Scientist: The target is a DUF4242 domain-containing protein from a Dehalococcoidia bacterium: MGIGYAATAEPAVTFFVTEDRLGLAAQLVRPDGTDQARVERLPGEPDQWFAPGMNEFLVIRNFPLATTFAQLATALQEGKGAACGLQPIQRVDSYWDSTHARSYCLYRAGSSKVLHDAFLWLGLPAASIHAVRPLPRDA
The starting nanobody, numbered sequentially along its chain, is: EVQLQASGGGLVQAGGSLRLSCAASRSISRFYTWGWYRQAPGKQRELVASITSDGRTNYPDSVKGRFAISRDNAENTVYLQMNSLKPEDTAVYYCNTTNIFLESFWGQGTQVTVSS

Computed backbone of the complex, before any changes:
Amino acid sequence: MGIGYAATAEPAVTFFVTEDRLGLAAQLVRPDGTDQARVERLPGEPDQWFAPGMNEFLVIRNFPLATTFAQLATALQEGKGAACGLQPIQRVDSYWDSTHARSYCLYRAGSSKVLHDAFLWLGLPAASIHAVRPLPRDA
Amino acid sequence: EVQLQASGGGLVQAGGSLRLSCAASRSISRFYTWGWYRQAPGKQRELVASITSDGRTNYPDSVKGRFAISRDNAENTVYLQMNSLKPEDTAVYYCNTTNIFLESFWGQGTQVTVSS
Repeated sequence: MGIGYAATAEPAVTFFVTEDRLGLAAQLVRPDGTDQARVERLPGEPDQWFAPGMNEFLVIRNFPLATTFAQLATALQEGKGAACGLQPIQRVDSYWDSTHARSYCLYRAGSSKVLHDAFLWLGLPAASIHAVRPLPRDA
Repeated sequence: EVQLQASGGGLVQAGGSLRLSCAASRSISRFYTWGWYRQAPGKQRELVASITSDGRTNYPDSVKGRFAISRDNAENTVYLQMNSLKPEDTAVYYCNTTNIFLESFWGQGTQVTVSS
């Protein structure tokens, strides 16, 4: 059982999170290959309805290899916000891959430009931003 | 949770200077960037300065060279030094802090009025 997202534009990216006896695993499928890893869900998952004109984005970020789940979770516990700057931005869900020091975050925003500008103005790293849509759940 | 208190606003003549302060209720981790924003009547709120945990700063062209953001980690405080003030700088100024996941805490605003 799991949750999937697929890019709505190139490059073709598909992101899956599945749960098994050992916990959560993520799979990132790209044109040049597939990454798999155990992941942990980061806290702070606000439940908001999806308004017209807001889209979902997968944001992938690489961190220094010494970065830990506890450090990121503490930062999220400190922050309880819905928006950054001048446009509504909602973090929907986040997953941490400690093996690769990588985060996978789902955001709702009006456009990828809104997210890009927020990261640019605040000097926050992002490896890539992909417009995505949920894949149908297969039971 | 973090409480932010902005202060230092007031009335100043054009060409003058003013220094704003924003104090946090406790220390802020390296995963946060501080920002100063302003909002004039009838206008949208805009960023005027940011400083990362490693000290990198960013400014829009409208204030670059006149405004300077700095931080004092020992006092959990960021400052906005505003020089060569113009009537166009008249606004309510807000501070915030934003984590690497784009979640923010906001302070109350402080009014800056620049007379000609």

Colleague: Every structure and outcome here comes from computation, not from an assay.

Scientist: Would ordering Leu102Phe give me a better binder?

Colleague: No, a much worse one is predicted. Leu102, in CDR3, sits against target Cys84, Ile89, Tyr107, Ala118 and Phe119. Phenylalanine trades Cys84 for Leu122 and keeps the rest, so this greasy pocket may suit a branched chain better than a rigid ring.

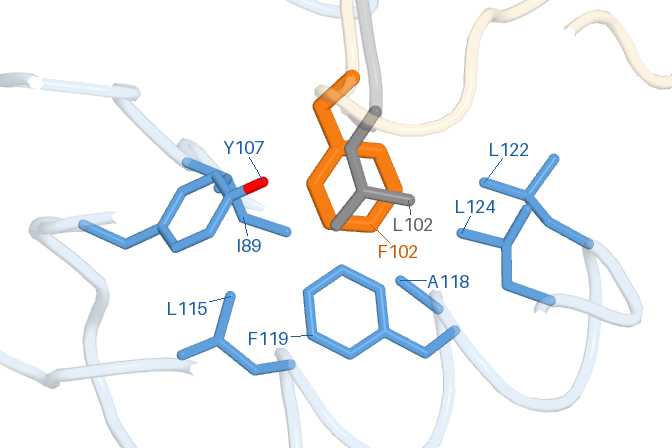
Leu102Phe near target Ile89, Tyr107 and Phe119, with the old side chain gray, the new one orange and target residues blue. The close-ups each come from a single predicted structure, whose polar contacts are dashed; a bond that most other predictions lack is treated as absent in the text.

Scientist: What's the binding outcome of Thr98Val + Ile100Phe + Ser104Phe + Phe105Lys?

Colleague: A large predicted reduction. Within CDR3, positions 98 and 100 keep their partners and Phe104 rests on target Cys84. Lys105, however, gives up packing on target Glu78 and Gly79, and binder Ser50 loses its hydrogen bond to target Trp121. Either loss could contribute.

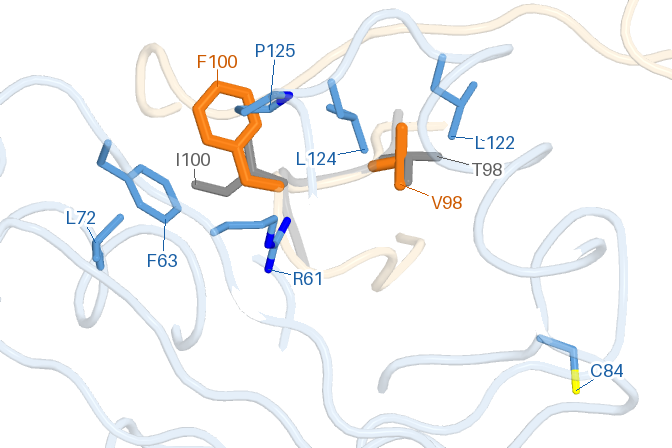
Ile100Phe and Thr98Val near target Arg61, Phe63 and Leu122.

Scientist: After Tyr59Leu, does binding go down?

Colleague: No, it is predicted to go up, and this becomes the parent. Tyr59, in CDR2, has no steady contact, and leucine only brushes target Trp121. The benefit may be indirect: binder Asn58 now hydrogen-bonds to the Trp121 backbone, and binder Ser50 packs against target Leu122.

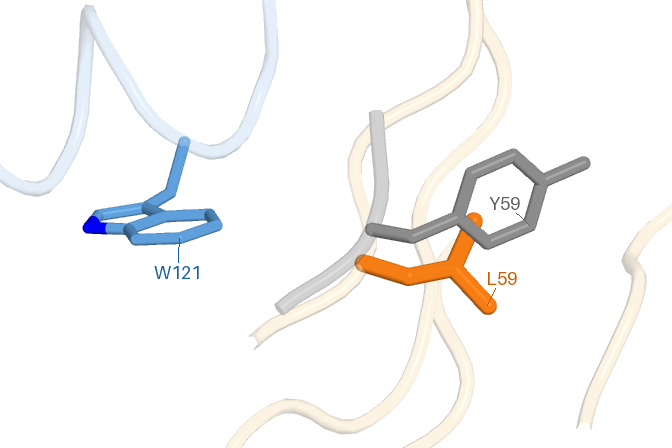
Tyr59Leu beside target Trp121.

Scientist: How would you rate Ser29Leu + Thr33Ala + Thr52Ser + Glu103Arg?

Colleague: Very harmful, the prediction says. Arg103 replaces a salt bridge to target Arg91 with a nearby like charge, and Ala33 in CDR1 cannot keep threonine's hydrogen bond to the target Leu122 backbone. The pose shifts, and binder Phe31 leaves target Gln71, Leu72 and Ala75.

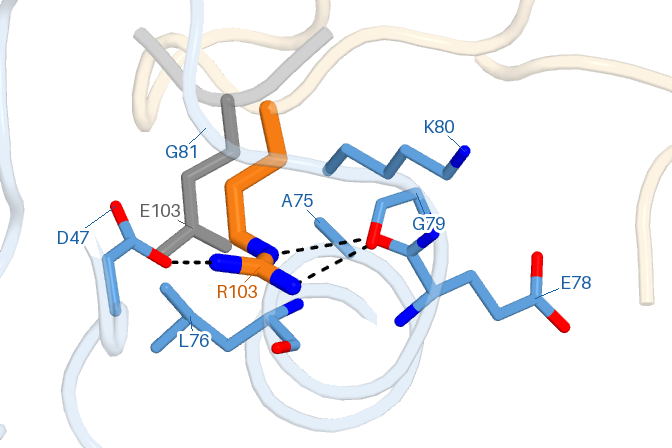
Glu103Arg near target Leu76, Glu78 and Gly79.

Scientist: Does Asn58Arg + Ile100Val + Ser104Gly + Phe105Ile hold onto the target as well as the parent?

Colleague: Yes, and it is predicted to hold better, so all four carry forward in the new parent. Arg58 adds packing on target Leu120, though it drops a hydrogen bond to Trp121. Val100 keeps isoleucine's contacts with target Arg61 and Phe63, and Ile105 still touches target Glu78. The backbone bond at 104 moves from target Ala82 to Gly79, and framework Tyr37 gains one to target Cys84. Smaller side chains may help CDR3 settle, but no substitution can be credited alone.

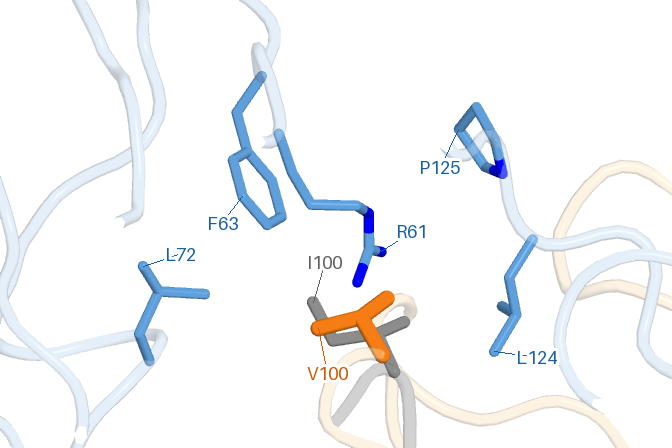
Ile100Val near target Arg61 and Phe63.

Scientist: Would Tyr32Lys + Arg58Ala + Leu59Val + Phe101Thr give me a better binder?

Colleague: No, it is predicted to be far worse, and no reliable binding pose emerges. In the parent, Phe101 nestles among target Leu42, Phe63, Leu72 and Leu76, while Tyr32 lies against target Ala75, Glu78 and Gly79. Losing both rings is a plausible cause, though without a pose that is a guess.

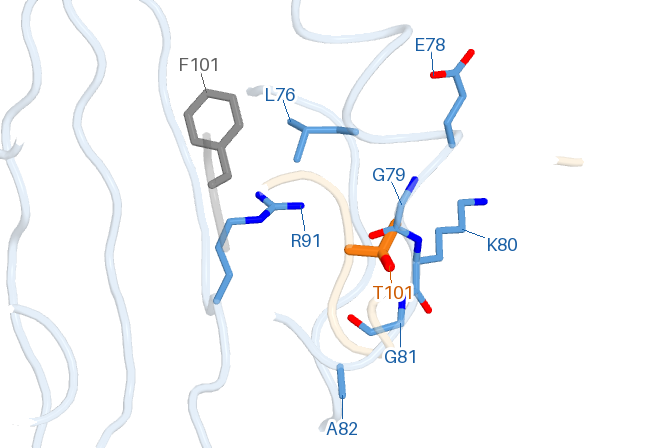
Phe101Thr laid onto the parent's pose, near target Leu76 and Arg91.

Scientist: What comes of Thr98Ala + Phe101Tyr + Glu103Val + Ile105Leu?

Colleague: A steep drop in predicted binding. Tyr101 loses target Phe63, Leu72 and Arg91, perhaps because its hydroxyl fits this largely nonpolar site poorly. Val103 cannot form the salt bridge, and Ala98 only grazes target Leu122.

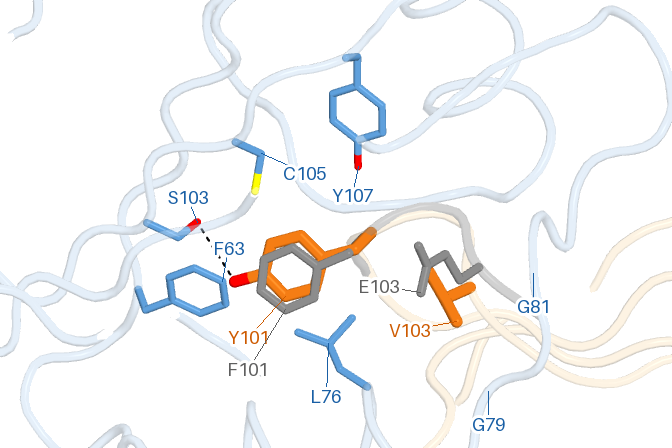
Phe101Tyr and Glu103Val near target Phe63, Leu76 and Tyr107.

Scientist: Does binding fall with Thr98Trp + Val100Glu + Glu103Gln + Ile105Asn?

Colleague: Yes, it is predicted to fall sharply. Glu100 loses the backbone bond to target Arg61 and the packing on Phe63, while neutral Gln103 gives up the salt bridge to target Arg91. Trp98 reaches more of the target, but binder Thr33, Thr52 and Pro60 lose contacts, possibly through crowding.

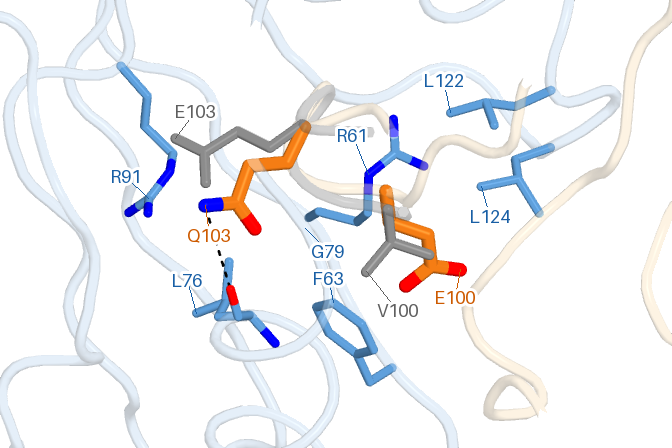
Val100Glu and Glu103Gln near target Arg61, Phe63 and Arg91.

Scientist: Rate Phe31Trp + Val100Leu + Phe101Trp + Leu102Phe for me.

Colleague: Strongly harmful, as modelled. Every side chain grows, yet Trp31 loses target Gln71, Leu100 loses the backbone bond to target Arg61, and Trp101 loses the one to target Tyr107. Extra bulk may keep CDR3 from seating properly.

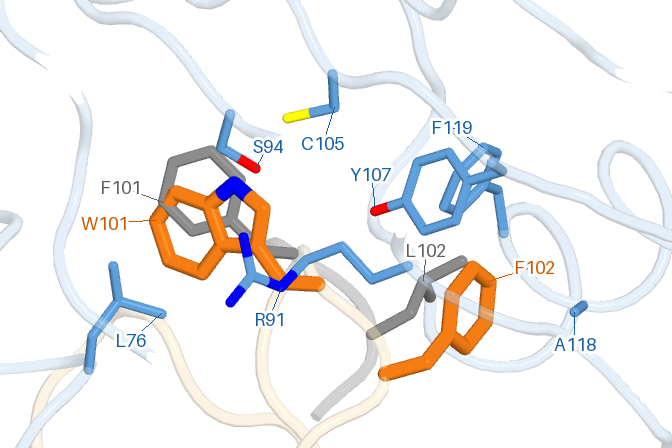
Phe101Trp and Leu102Phe near target Leu76, Tyr107 and Phe119.

Scientist: Does Asn96Tyr + Phe101Val + Glu103Gln + Gly104Val hold on as well as the parent?

Colleague: No, its predicted hold is much weaker. Val101 retains only target Leu76 and Arg91, probably leaving much of the pocket empty. The salt bridge at 103 and the backbone bond at 104 also go. Tyr96 picks up target Leu122, but binder Thr33 lets go of it.

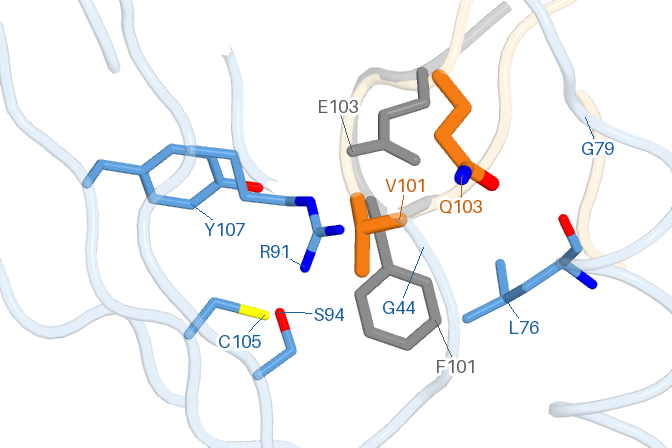
Phe101Val and Glu103Gln near target Leu76, Gly79 and Arg91.

Scientist: Would I get a better binder from Arg58Lys + Val100Ile + Glu103Arg + Gly104Ser?

Colleague: No, a far poorer one is expected. Arg103 finds a salt bridge with target Asp47, but brings positive charge close to Arg91, which likely repels it. Lys58 loses target Leu120, and Ile100 lacks the backbone bond to target Arg61.

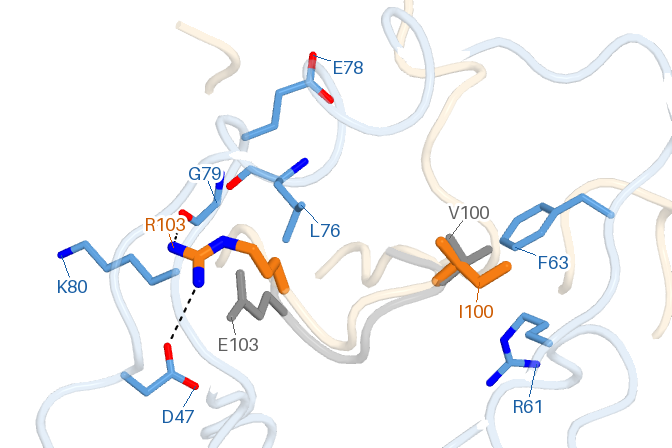
Glu103Arg and Val100Ile near target Asp47, Arg61 and Phe63.

Scientist: What's the outcome of Ser29Thr + Asn99Ser + Phe101Val + Glu103Trp?

Colleague: A large predicted reduction, with no trustworthy pose. Ser29 and Asn99 make only glancing contacts in the parent, so I suspect the loss of the Phe101 ring and the Glu103 charge, though I cannot separate them.

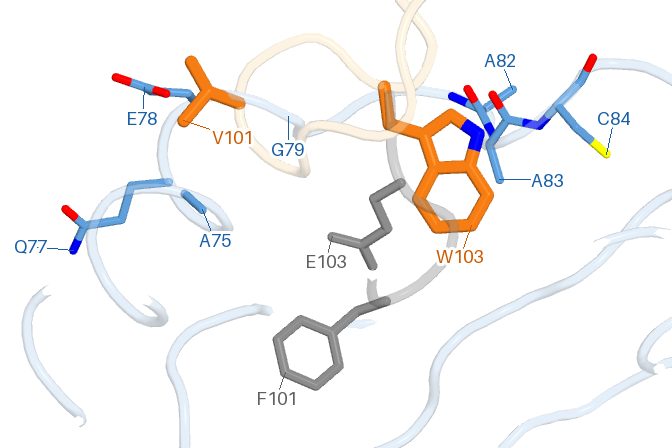
Phe101Val and Glu103Trp laid onto the parent's pose, near target Glu78, Gly79 and Ala82.

Scientist: Does binding go down after Ser29Asn + Tyr32Phe + Leu59His + Asn96Arg?

Colleague: Yes, the prediction has it going down. Phe32 keeps its packing but, lacking a hydroxyl, loses the hydrogen bonds to the backbone of target Ala75 and Gly79. Asn29 and Arg96 add bonds to target Glu78 and Ala83, which apparently do not compensate.

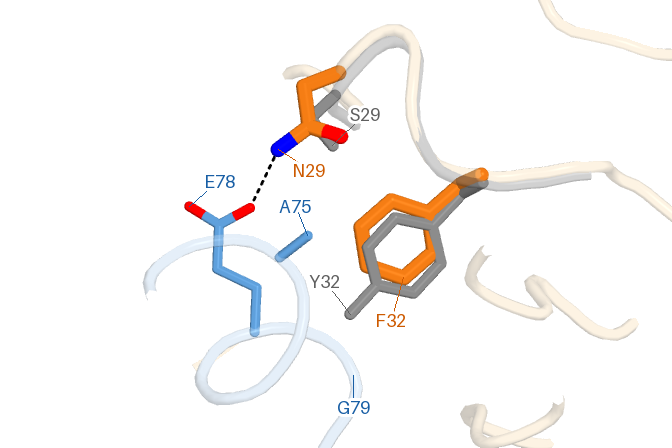
Tyr32Phe and Ser29Asn near target Ala75, Glu78 and Gly79.

Scientist: How do you rate Tyr32Phe + Ser50Thr + Asn99Ser + Gly104Leu?

Colleague: Harmful, according to the prediction. The hydrogen bonds from position 32 vanish again. Leu104 exchanges the backbone bond to target Gly79 for packing on Ala83 and Cys84, while binder Tyr37 and Trp106 lose Cys84, perhaps displaced by the leucine.

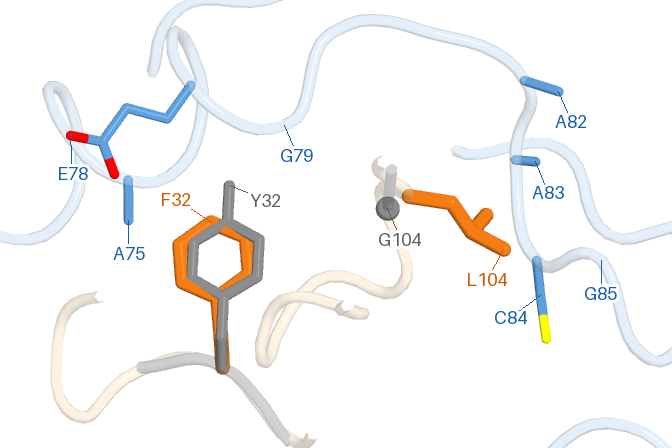
Gly104Leu and Tyr32Phe near target Gly79, Ala83 and Cys84.

Scientist: Does Phe31Ser hold onto the target just as well?

Colleague: No, it is predicted to hold far less well. Phe31, in CDR1, covers target Thr67, Gln71, Leu72 and Ala75, whereas serine makes no lasting contact. As the only substitution, it suggests that burying this mostly helical patch matters greatly.

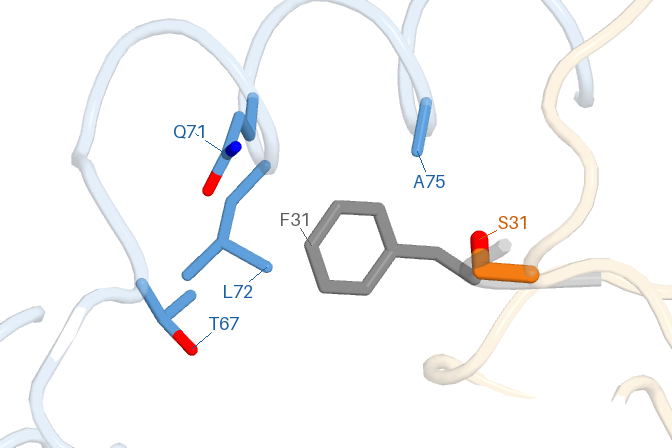
Phe31Ser near target Thr67, Gln71, Leu72 and Ala75.

Scientist: Would ordering Leu59Val + Asn96Glu + Thr98Val + Leu102Pro improve on the parent?

Colleague: No, expect much weaker binding. Pro102 abandons target Ile89, Tyr107, Ala118 and Phe119 for Leu122 and Leu124, and is probably too short to fill leucine's pocket. Glu96 bonds to the target Cys84 backbone, but binder Tyr37 no longer does.

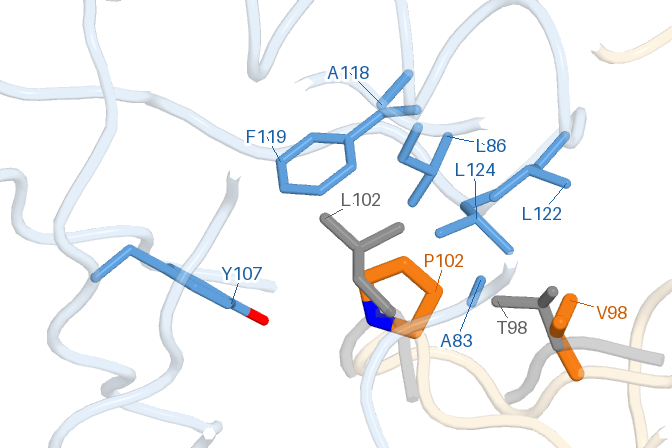
Leu102Pro and Thr98Val near target Tyr107, Phe119 and Leu122.

Scientist: What's the outcome of Leu102Phe on this parent?

Colleague: Again a large predicted reduction. The ring keeps leucine's partners and adds target Leu115, Leu122 and Leu124, but binder Tyr37 and Gly104 lose their bonds to target Cys84 and Gly79. An oversized side chain may disturb the surrounding fit even while touching more.

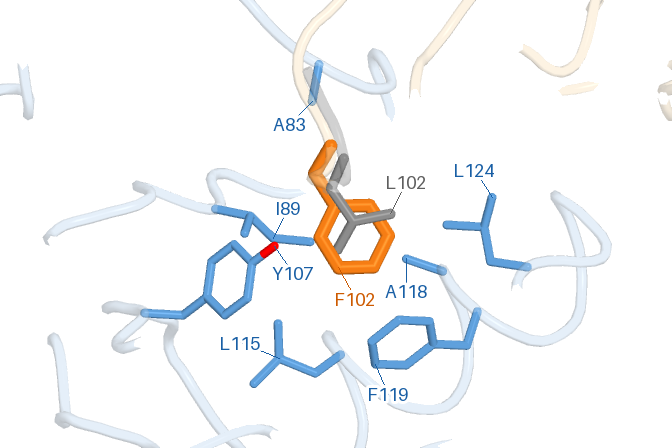
Leu102Phe near target Ile89, Leu115, Phe119 and Leu124.

Scientist: Which design comes out best overall?

Colleague: The one carrying Asn58Arg + Tyr59Leu + Ile100Val + Ser104Gly + Phe105Ile. It has a confidently modelled interface and is predicted to bind far better than the start: EVQLQASGGGLVQAGGSLRLSCAASRSISRFYTWGWYRQAPGKQRELVASITSDGRTRLPDSVKGRFAISRDNAENTVYLQMNSLKPEDTAVYYCNTTNVFLEGIWGQGTQVTVSS

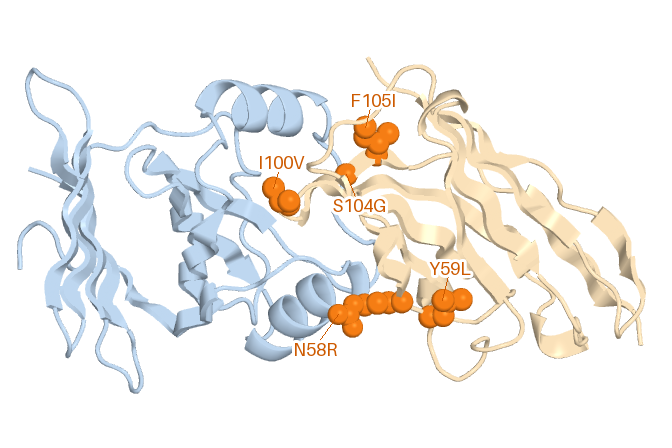
The final complex, with the target pale blue, the binder pale orange and side chains that differ from the start as orange spheres.

Scientist: What does this target want from a binder?

Colleague: The predictions favor close-fitting hydrophobic side chains backed by polar anchors. Single substitutions support Phe31 over serine on the helix around target Leu72, Leu102 over phenylalanine in the pocket by target Phe119, and Leu59 over tyrosine near target Trp121.

Combined substitutions point, less certainly, to Phe101 among target Phe63, Leu72 and Leu76, a negative charge at 103 facing target Arg91, and Tyr32's hydroxyl bonding to the target backbone. They also favor compact Val100 and Gly104, with Thr33 and Arg58 engaging target Leu120 to Leu122.

The predictions argue against shrinking Phe31, enlarging or shrinking the side chains at 101 and 102, placing positive charge near target Arg91, and trading established hydrogen bonds for extra bulk.